Substitutions in a minibinder against an MmcQ/YjbR family protein

Target, an MmcQ/YjbR family DNA-binding protein from Lactobacillaceae: MTRADIISYCVNEYNAVVDHPFKHYPHYAAIRHPNGKWFALVLDVPADRLGRNGHEVLDVVDLKVDPELNAILQEQPGFLPGYHMNKTHWISAVLPDWNTVDQLADLIEGSFNATK

Starting minibinder, 93 residues: PPPPESDTPEERRAFLEKMRHYIRIPLGLDERIDGERFFETFYRLRRKAGASREQLRLIEEGLEIVRTARSPEELERRKREFLRRVERLIEEQ

Modelled complex:
């Protein structure tokens, strides 16, 4: 799965607005409600910064989750504490680890609803 | 002190919405997630937080499904039936 898949899904399902507000991280993309409040963040992260072998740059999505779900998911493979975010309220998913957006769709919905 | 037997109406609504969400998450993640560990951790966290017996019993129903389903197809079917029951309970609030 790619960042284009996530971005296209959010635009189509939520009328999301996408921009690049981070001057020092020009490839970071904020995915926002129509009102401008963001509910997801796409980051490009070197694999070794994620605890993986190699230096390949991997896309990661940060999503807001309630602290209890966050603690549960961090015990599962494929989830990391929110990269560059509050680690109690945000979780990271490494996009290449996932086949389709549908696998993450309910987590994306949760983040959208928690940020309205 | 021992956990309360049941929730107030407001607590019940909030927990049912959380349960709906927590049932749907593992359904989407299916092959990537240990569903038994998901619900075991959920039970442990809710119990530590002082959750009512009503809440804990509902989580145990989810655990029973993941522990006893004999195939991926049966697991998905029983999870979706459980989800529909939780959604009906929300509507009754």
């Amino acid at each position: 799965m790619t960042r284009a898949d996530i971005i296209s899904y959010c635009v189509n399902e939520y009328n999301a607005v996408v921009d690049h507000p981070f001057k020092h991280y020009p490839h970071y993309a904020a995915i926002r409600h129509p009102n401008g409040k963001w509910f997801a963040l796409v980051l490009d992260v070197p694999a070794d910064r994620l605890g993986r072998n190699g230096h390949e740059v991997l896309d990661v999505v940060d999503l807001k989750v309630d602290p209890e779900l966050n603690a549960i998911l961090q015990e599962q493979p494929g989830f990391l504490p929110g990269y560059h975010m509050n680690k109690t309220h945000w979780i990271s998913a490494v996009l290449p680890d996932w086949n389709t957006v549908d696998q993450l769709a309910d987590l994306i919905e949760g983040s959208f609803n928690a940020t309205k | 002190p021992p956990p309360p037997e049941s929730d107030t109406p407001e607590e019940r609504r909030a927990f049912l919405e959380k349960m709906r969400h927590y049932i749907r998450i593992p359904l989407g993640l299916d092959e990537r997630i240990d569903g038994e560990r998901f619900f075991e951790t959920f039970y442990r966290l809710r119990r530590k937080a002082g959750a009512s017996r009503e809440q804990l019993r509902l989580i145990e129903e989810g655990l029973e499904i993941v522990r006893t389903a004999r195939s991926p197809e049966e697991l998905e079917r029983r999870k979706r039936e459980f989800l529909r029951r939780v959604e009906r309970l929300i509507e009754e609030q």

The site on the target was mostly helical and mixed acidic residues (Asp66, Glu68, Glu75, Asp97, Asp106, Glu109) with hydrophobic ones (Leu69, Ile72, Leu73, Phe79, Trp98, Leu107). The binder met it with its first two helices and the loop between them, positions 18 to 46. Below, substitutions are always in the binder, and residues numbered 66 or higher are the target's unless stated otherwise.

All structures and effects here came from a structural model, so they are plausible predictions that no experiment has checked. Each mutant was made from, and compared with, the best design so far, called the incumbent.

The first mutant combined R24Y, R32K and R37G. Arg24 in helix 1 had formed salt bridges with Asp106 and Glu109, Arg32 in the loop had paired with Asp97 and rested on Trp98, and Arg37 in helix 2 had paired with Glu75. The combination was predicted to be damaging. Lys32 still lay against Trp98 and hydrogen-bonded to the Asp97 backbone, but Tyr24 and Gly37 only grazed the target. Lost charge pairing, or glycine loosening the helix, may have contributed.

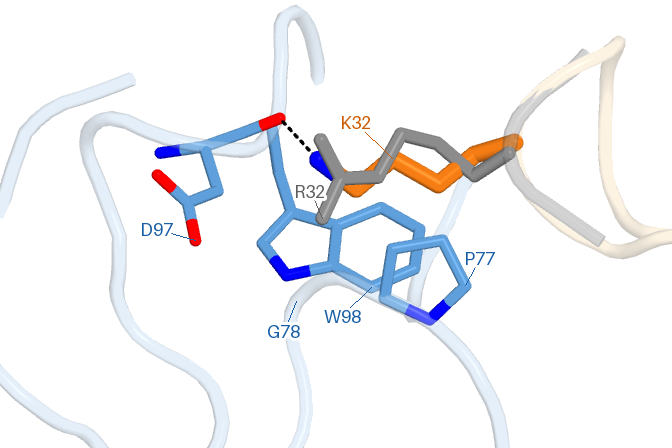
R32K near target Pro77, Asp97 and Trp98, with the old side chain in gray, the new one in orange and the target's residues in blue. These views use one predicted model apiece and draw its polar contacts as dashes; some don't hold up in repeat predictions, and the text doesn't count them.

K18S and R46S came next. Lys18 in helix 1 had made salt bridges to Asp66 and Glu68, while Arg46 in helix 2 had both paired with and leaned on Glu68. These substitutions were predicted to be severely damaging, and the model could no longer place the binder reliably. Serine is short and neutral, so this acidic patch probably lost two partners at once.

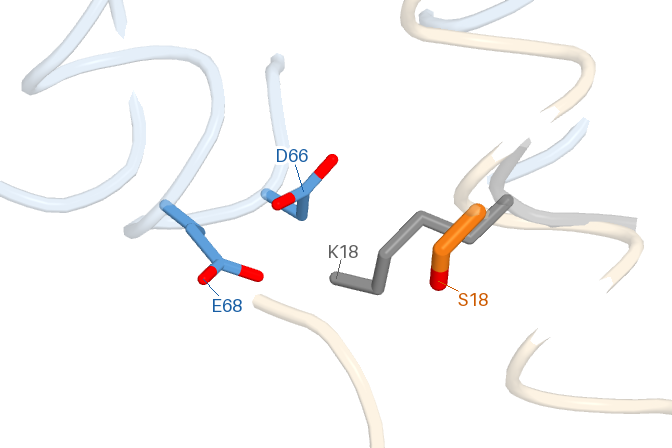
K18S beside target Asp66 and Glu68, with the mutant laid onto the earlier design's pose.

R32K was then paired with R46Q, changing the arginines that engaged Asp97 and Trp98 at one end of the site and Glu68 at the other. The prediction was that this was damaging. Lys32 made only glancing contact. Gln46 stayed against Glu68 through a hydrogen bond, while Lys18 lost Asp66. Weaker charge pairing at both ends was a possible cause.

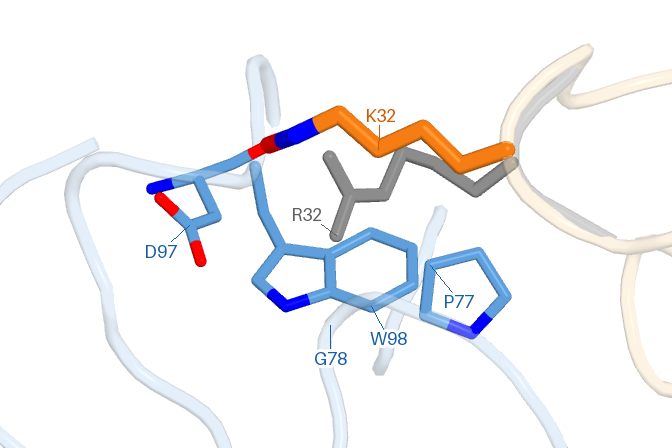
R32K with target Pro77, Asp97 and Trp98.

Another mutant carried K18R, Y22F and R44K. Lys18 had bridged Asp66 and Glu68, and Arg44 in helix 2 had paired with Glu75. Tyr22 in helix 1 had covered Leu69 and Ile72 while hydrogen-bonding to Asp66 and the Leu69 backbone. A large predicted loss marked the set as damaging. Arg18 kept both salt bridges and Phe22 kept the hydrophobic contacts, but the tyrosine's hydrogen bonds were gone and Lys44 held no lasting contact. The missing hydroxyl and the lost Glu75 pairing were the likelier causes.

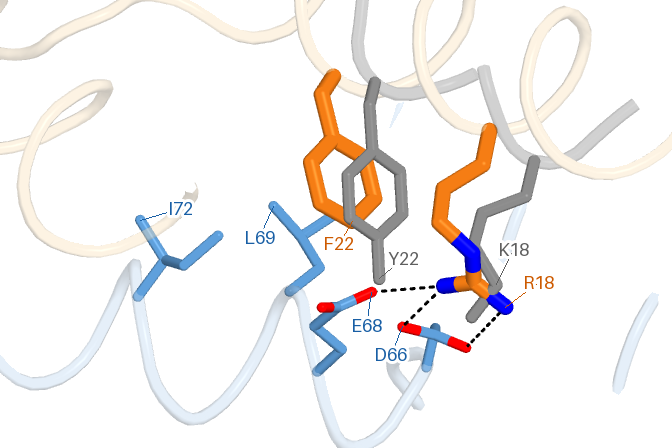
Y22F and K18R among target Asp66, Glu68, Leu69 and Ile72.

K18Q and F42L altered the lysine between Asp66 and Glu68 and a helix 2 phenylalanine lying on Glu68 and Ile72. Together they were predicted to be damaging. Leu42 touched the same residues as before, whereas Gln18 offered a hydrogen bond to Asp66 in place of its salt bridges. Tyr22 also shifted toward Glu68, leaving Asp66 and Ile72. The lost charge may have mattered, though the smaller side chain at 42 could not be excluded.

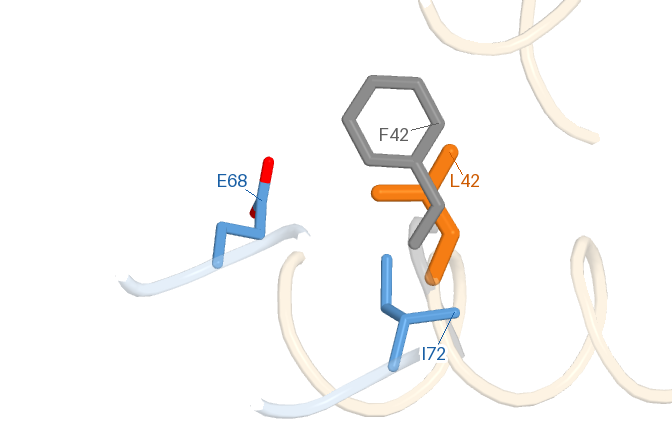
F42L against target Glu68 and Ile72.

Y22V and R44A replaced the tyrosine spanning Asp66, Leu69 and Ile72 and the arginine paired with Glu75. The model predicted a heavily damaging effect. Neither new residue kept a stable contact, presumably because both were too short, and Ile25 slid from Asp106 and Leu107 toward Leu69.

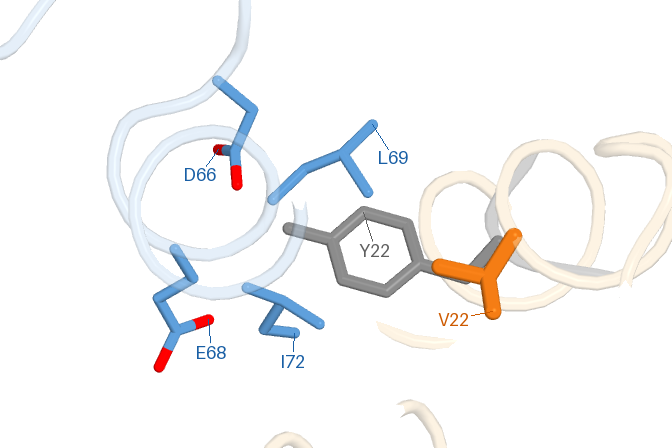
Y22V facing target Asp66, Glu68, Leu69 and Ile72.

With R32N and R46H, the arginines paired with Asp97 and Glu68 were exchanged again. This mutant was predicted to be strongly damaging. Asn32 retained Trp98 and bonded to the Asp97 backbone. His46 hydrogen-bonded to Glu68 without lying against it, and Phe42 and Leu45 lost that residue too, suggesting that the end of helix 2 sat less snugly.

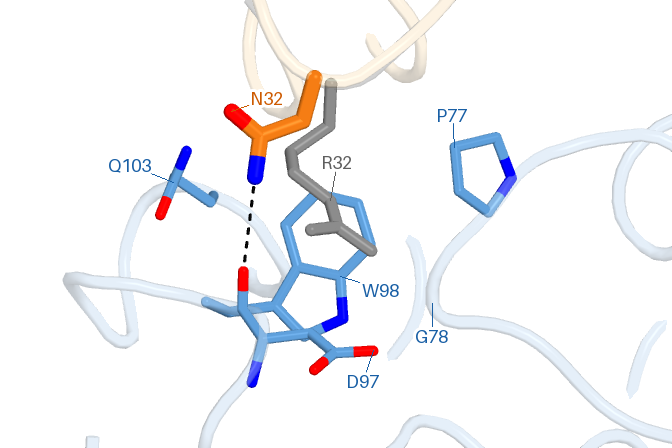
R32N near target Asp97, Trp98 and Gln103.

I25L, R32K and I33T were tested together. Ile25 in helix 1 had touched Asp106 and Leu107; in the loop, Arg32 had held Asp97 and Trp98, and Ile33 had rested on Gln76. The set was predicted to be tolerated, with little change either way, and the starting design remained the incumbent. Leu25 contacted Leu69 and Leu107, while Lys32 and Thr33 had no persistent partners. Either those loop contacts were dispensable, or new ones, including Pro26 with Gln103 and Leu29 with Pro77, compensated.

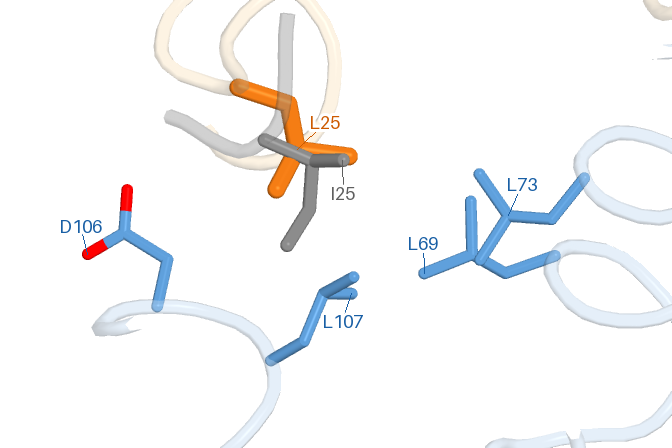
I25L among target Leu69, Leu73, Asp106 and Leu107.

The next mutant carried Y22H, I25M and T41Y. Tyr22 had spanned Asp66, Leu69 and Ile72, Ile25 had met Asp106 and Leu107, and Thr41 in helix 2 had touched Ile72 and hydrogen-bonded to Glu75. The predicted effect was severely damaging, with no dependable binding arrangement left. Histidine may have been a poor substitute for tyrosine, or the bulky Tyr41 may have crowded Ile72, but no contacts were available to decide.

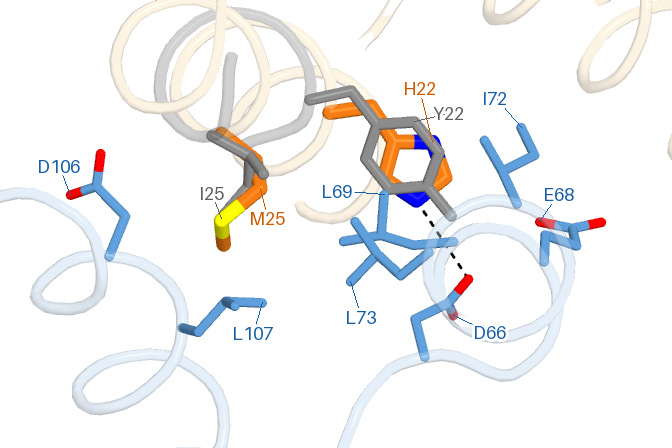
Y22H and I25M with target Asp66, Leu69, Ile72 and Leu107.

R24K was combined with E76A. Arg24 had paired with Asp106 and Glu109, whereas the binder's Glu76, in helix 4, had no regular target contact. The pair was predicted to be advantageous and became the incumbent. Lys24 rested on Asp106 without either salt bridge, and Ala76 stayed off the interface. His21 gained a hydrogen bond to the Asp106 backbone, Ile25 moved from Asp106 to Leu69, and Ile33 reached Phe79 as Leu29 left Phe79 and Trp98. Helix 1 may have settled better, or alanine may have stabilized helix 4; neither substitution was tested alone.

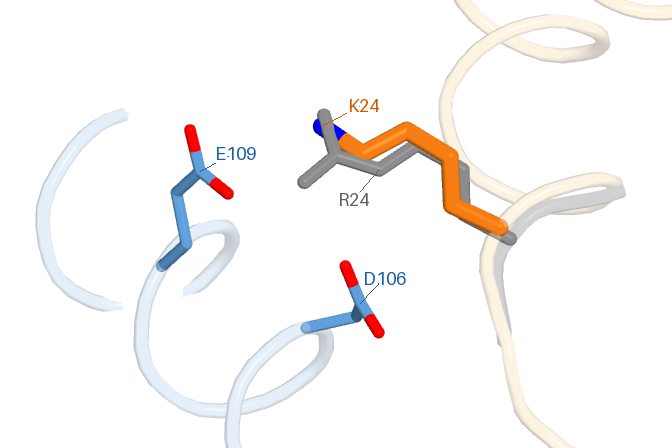
R24K beside target Asp106 and Glu109.

On this background, R32P replaced the loop arginine on Asp97 and Trp98, and I90V shortened a helix 4 residue with no lasting target contact. The result was predicted to be damaging. Pro32 lay against Pro77 and Trp98 but lost Asp97, Val90 remained uninvolved, and His21 and Tyr22 lost their bonds to the target backbone. Proline may have constrained the loop unfavorably.

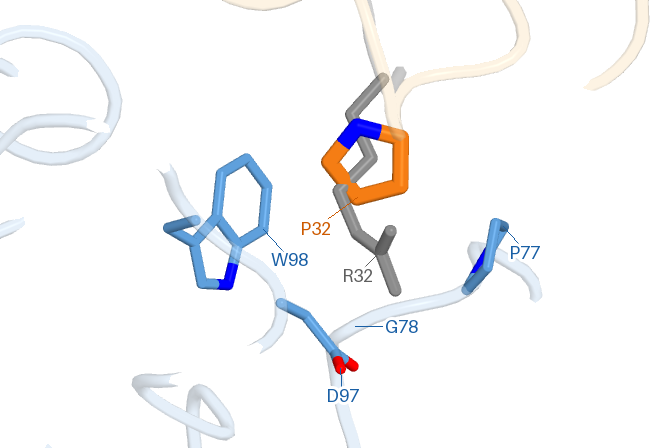
R32P with target Pro77, Asp97 and Trp98.

R32P was also tried with I25V, which shortened the isoleucine now touching Leu69 and Leu107. This pairing was predicted to be very damaging. Pro32 again left Asp97 for Pro77 while keeping Trp98, and Val25 held only Leu107. The smaller side chain may have been a poor fit alongside the altered loop, although this did not show valine to be unsuitable in itself.

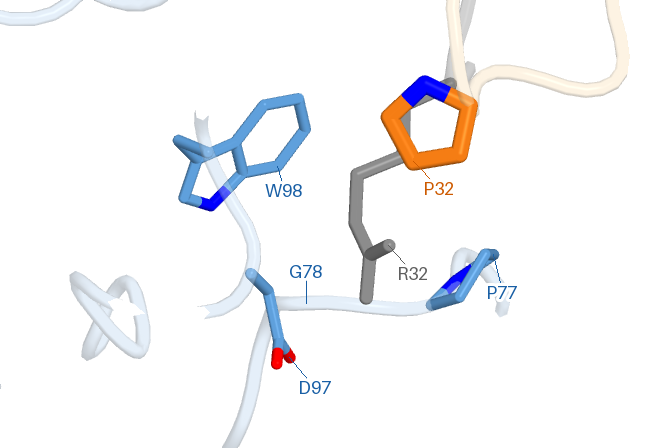
R32P near target Pro77, Gly78, Asp97 and Trp98.

L29V, R46A and I90V followed. Of the old binder residues, only Arg46, on Glu68, had a stable contact in the incumbent; Leu29 in helix 1 and Ile90 had none. Predictions put the trio as strongly damaging. Val29 brushed Asp97 and Trp98, Ala46 lost Glu68, and both Lys18 and Tyr22 lost their bonds to Asp66. Removing the long side chain at 46 plausibly loosened this whole corner.

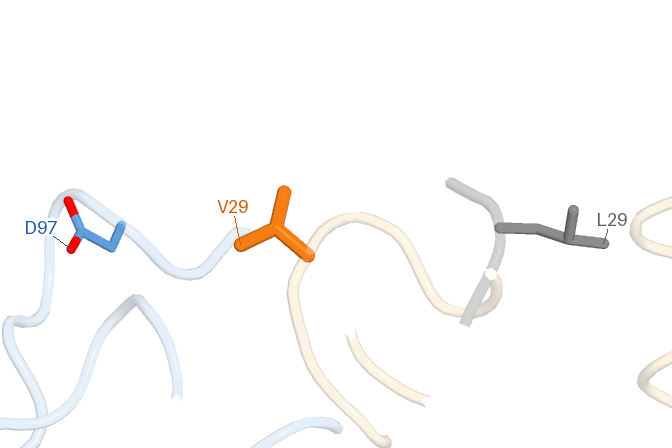
L29V near target Asp97, with the old binder laid onto the new pose.

Y22H, E31D and R32H changed the tyrosine on Asp66, Leu69 and Ile72, a loop glutamate that skimmed Gln103, and the arginine on Asp97 and Trp98. They were predicted to be highly damaging. His22 kept only Leu69, Asp31 lost contact, and His32 retained Trp98 and bonded to the Asp97 backbone. The loss of tyrosine's reach was a likely contributor, consistent with the other substitutions at 22.

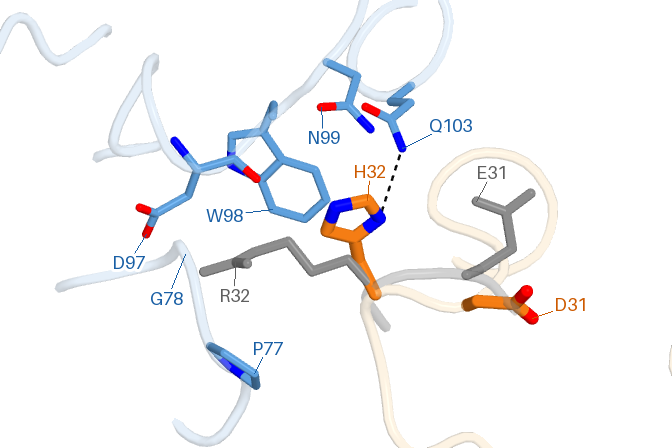
R32H and E31D near target Asp97, Trp98 and Gln103.

H21T, R37T and R46N came together. His21 in helix 1 had bonded to the Asp106 backbone, Arg37 now to the Glu75 backbone, and Arg46 had paired with Glu68. The model rated them as damaging by a wide margin. Thr21 lost contact, Thr37 just brushed Gln76, and Asn46 hydrogen-bonded to Glu68 without resting on it. The shorter side chains probably gave up too much contact collectively.

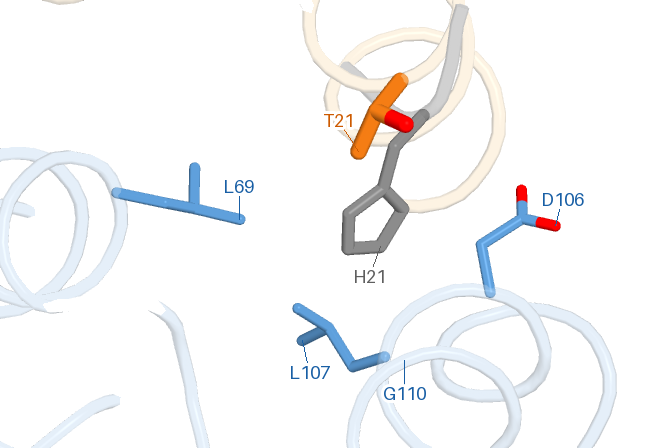
H21T with target Leu69, Asp106, Leu107 and Gly110.

K48A in helix 2 and Q55N in helix 3 changed residues with no consistent target contact. The pair was predicted to be severely damaging. Neither new residue engaged the target, though His21 lost its Asp106 bond and Ile25 left Leu69. These small shifts did not explain so large an effect.

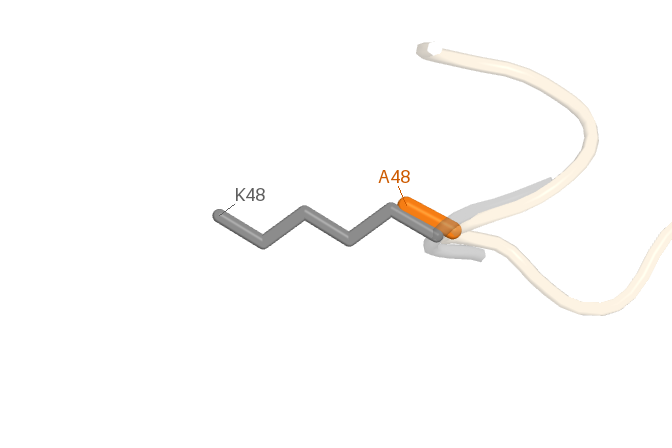
K48A, with no target residue close enough to be drawn.

I25L and R46W altered the contacts with Leu69 and Leu107 and with Glu68, respectively. This mutant was predicted to be damaging. Trp46 lay against Glu68 and hydrogen-bonded to it, but Leu25 traded its hydrophobic partners for Asp106, and Tyr22 lost its bonds to Asp66 and the Leu69 backbone. Since Leu25 had been tolerated in another combination, the displacement of helix 1 may have depended on the accompanying substitutions.

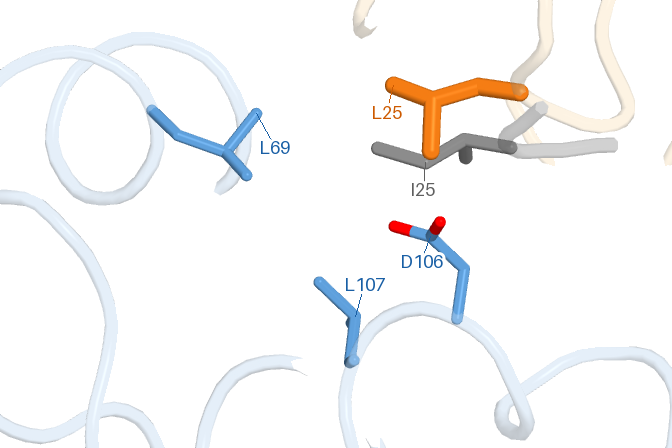
I25L beside target Leu69, Asp106 and Leu107.

I25V, P26L and R46Q were then combined. Ile25 had touched Leu69 and Leu107, Pro26 in helix 1 had only skirted Asp102, Gln103 and Asp106, and Arg46 had paired with Glu68. The set was predicted to be advantageous and replaced the incumbent. Val25 lay against Asp106 and Leu107, Leu26 had no fixed partner, and Gln46 both rested on and hydrogen-bonded to Glu68. Tyr22 added contacts with Asp66 and Glu68, while the Lys18–Asp66 and Arg32–Asp97 salt bridges disappeared. I25V and R46Q had each appeared in damaging mutants, so removing a proline from the helix may have made the difference, but P26L was never isolated.

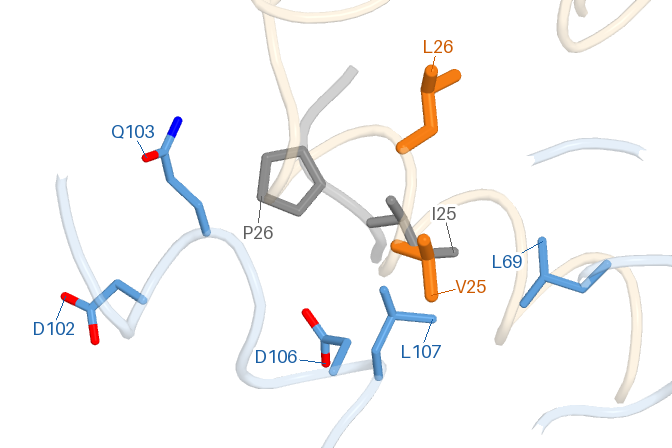
I25V and P26L near target Leu69, Gln103, Asp106 and Leu107.

That mutant was the best overall, carrying R24K, I25V, P26L, R46Q and E76A. It was predicted to be far better than the start, and its interface was modelled with confidence.

Final sequence: PPPPESDTPEERRAFLEKMRHYIKVLLGLDERIDGERFFETFYRLQRKAGASREQLRLIEEGLEIVRTARSPEELARRKREFLRRVERLIEEQ

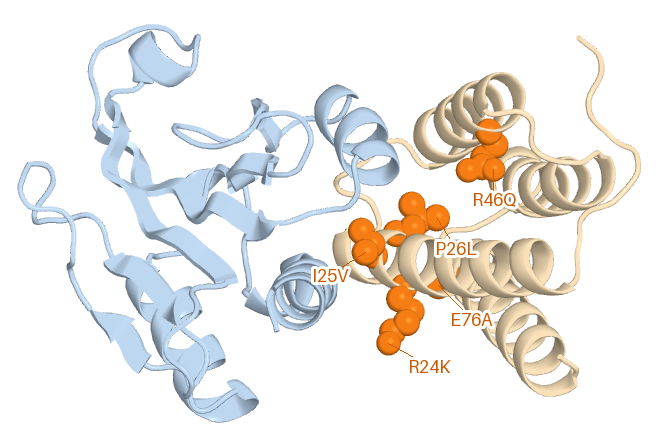
The final complex, with the target in pale blue, the binder in pale orange and side chains that differ from the start as orange spheres.

The predictions favored a binder that covered the target's Leu69, Ile72 and Leu73 and supplied positive or hydrogen-bonding side chains to the surrounding acids. Tyrosine at 22 did both jobs, and every mutant lacking it fared much worse. Phe38, Thr41 and Phe42 completed the cover, with an aliphatic residue at 25 against Leu107 and Leu29 against Phe79 and Trp98. The best design kept a positive charge at 18 for Glu68, lysine at 24 for Asp106, and arginines at 37 and 44 for Glu75. Arg32 lay along Asp97 and Trp98, although its salt bridge appeared dispensable. Position 46 did best with a long polar side chain, arginine or glutamine, that could both lie against Glu68 and bond to it.

The predictions argued against short side chains at 18, 37, 44 and 46, against proline at 32, and against assuming that residues off the interface were free to change. Because every mutant carried several substitutions, these preferences remain inferences from combinations.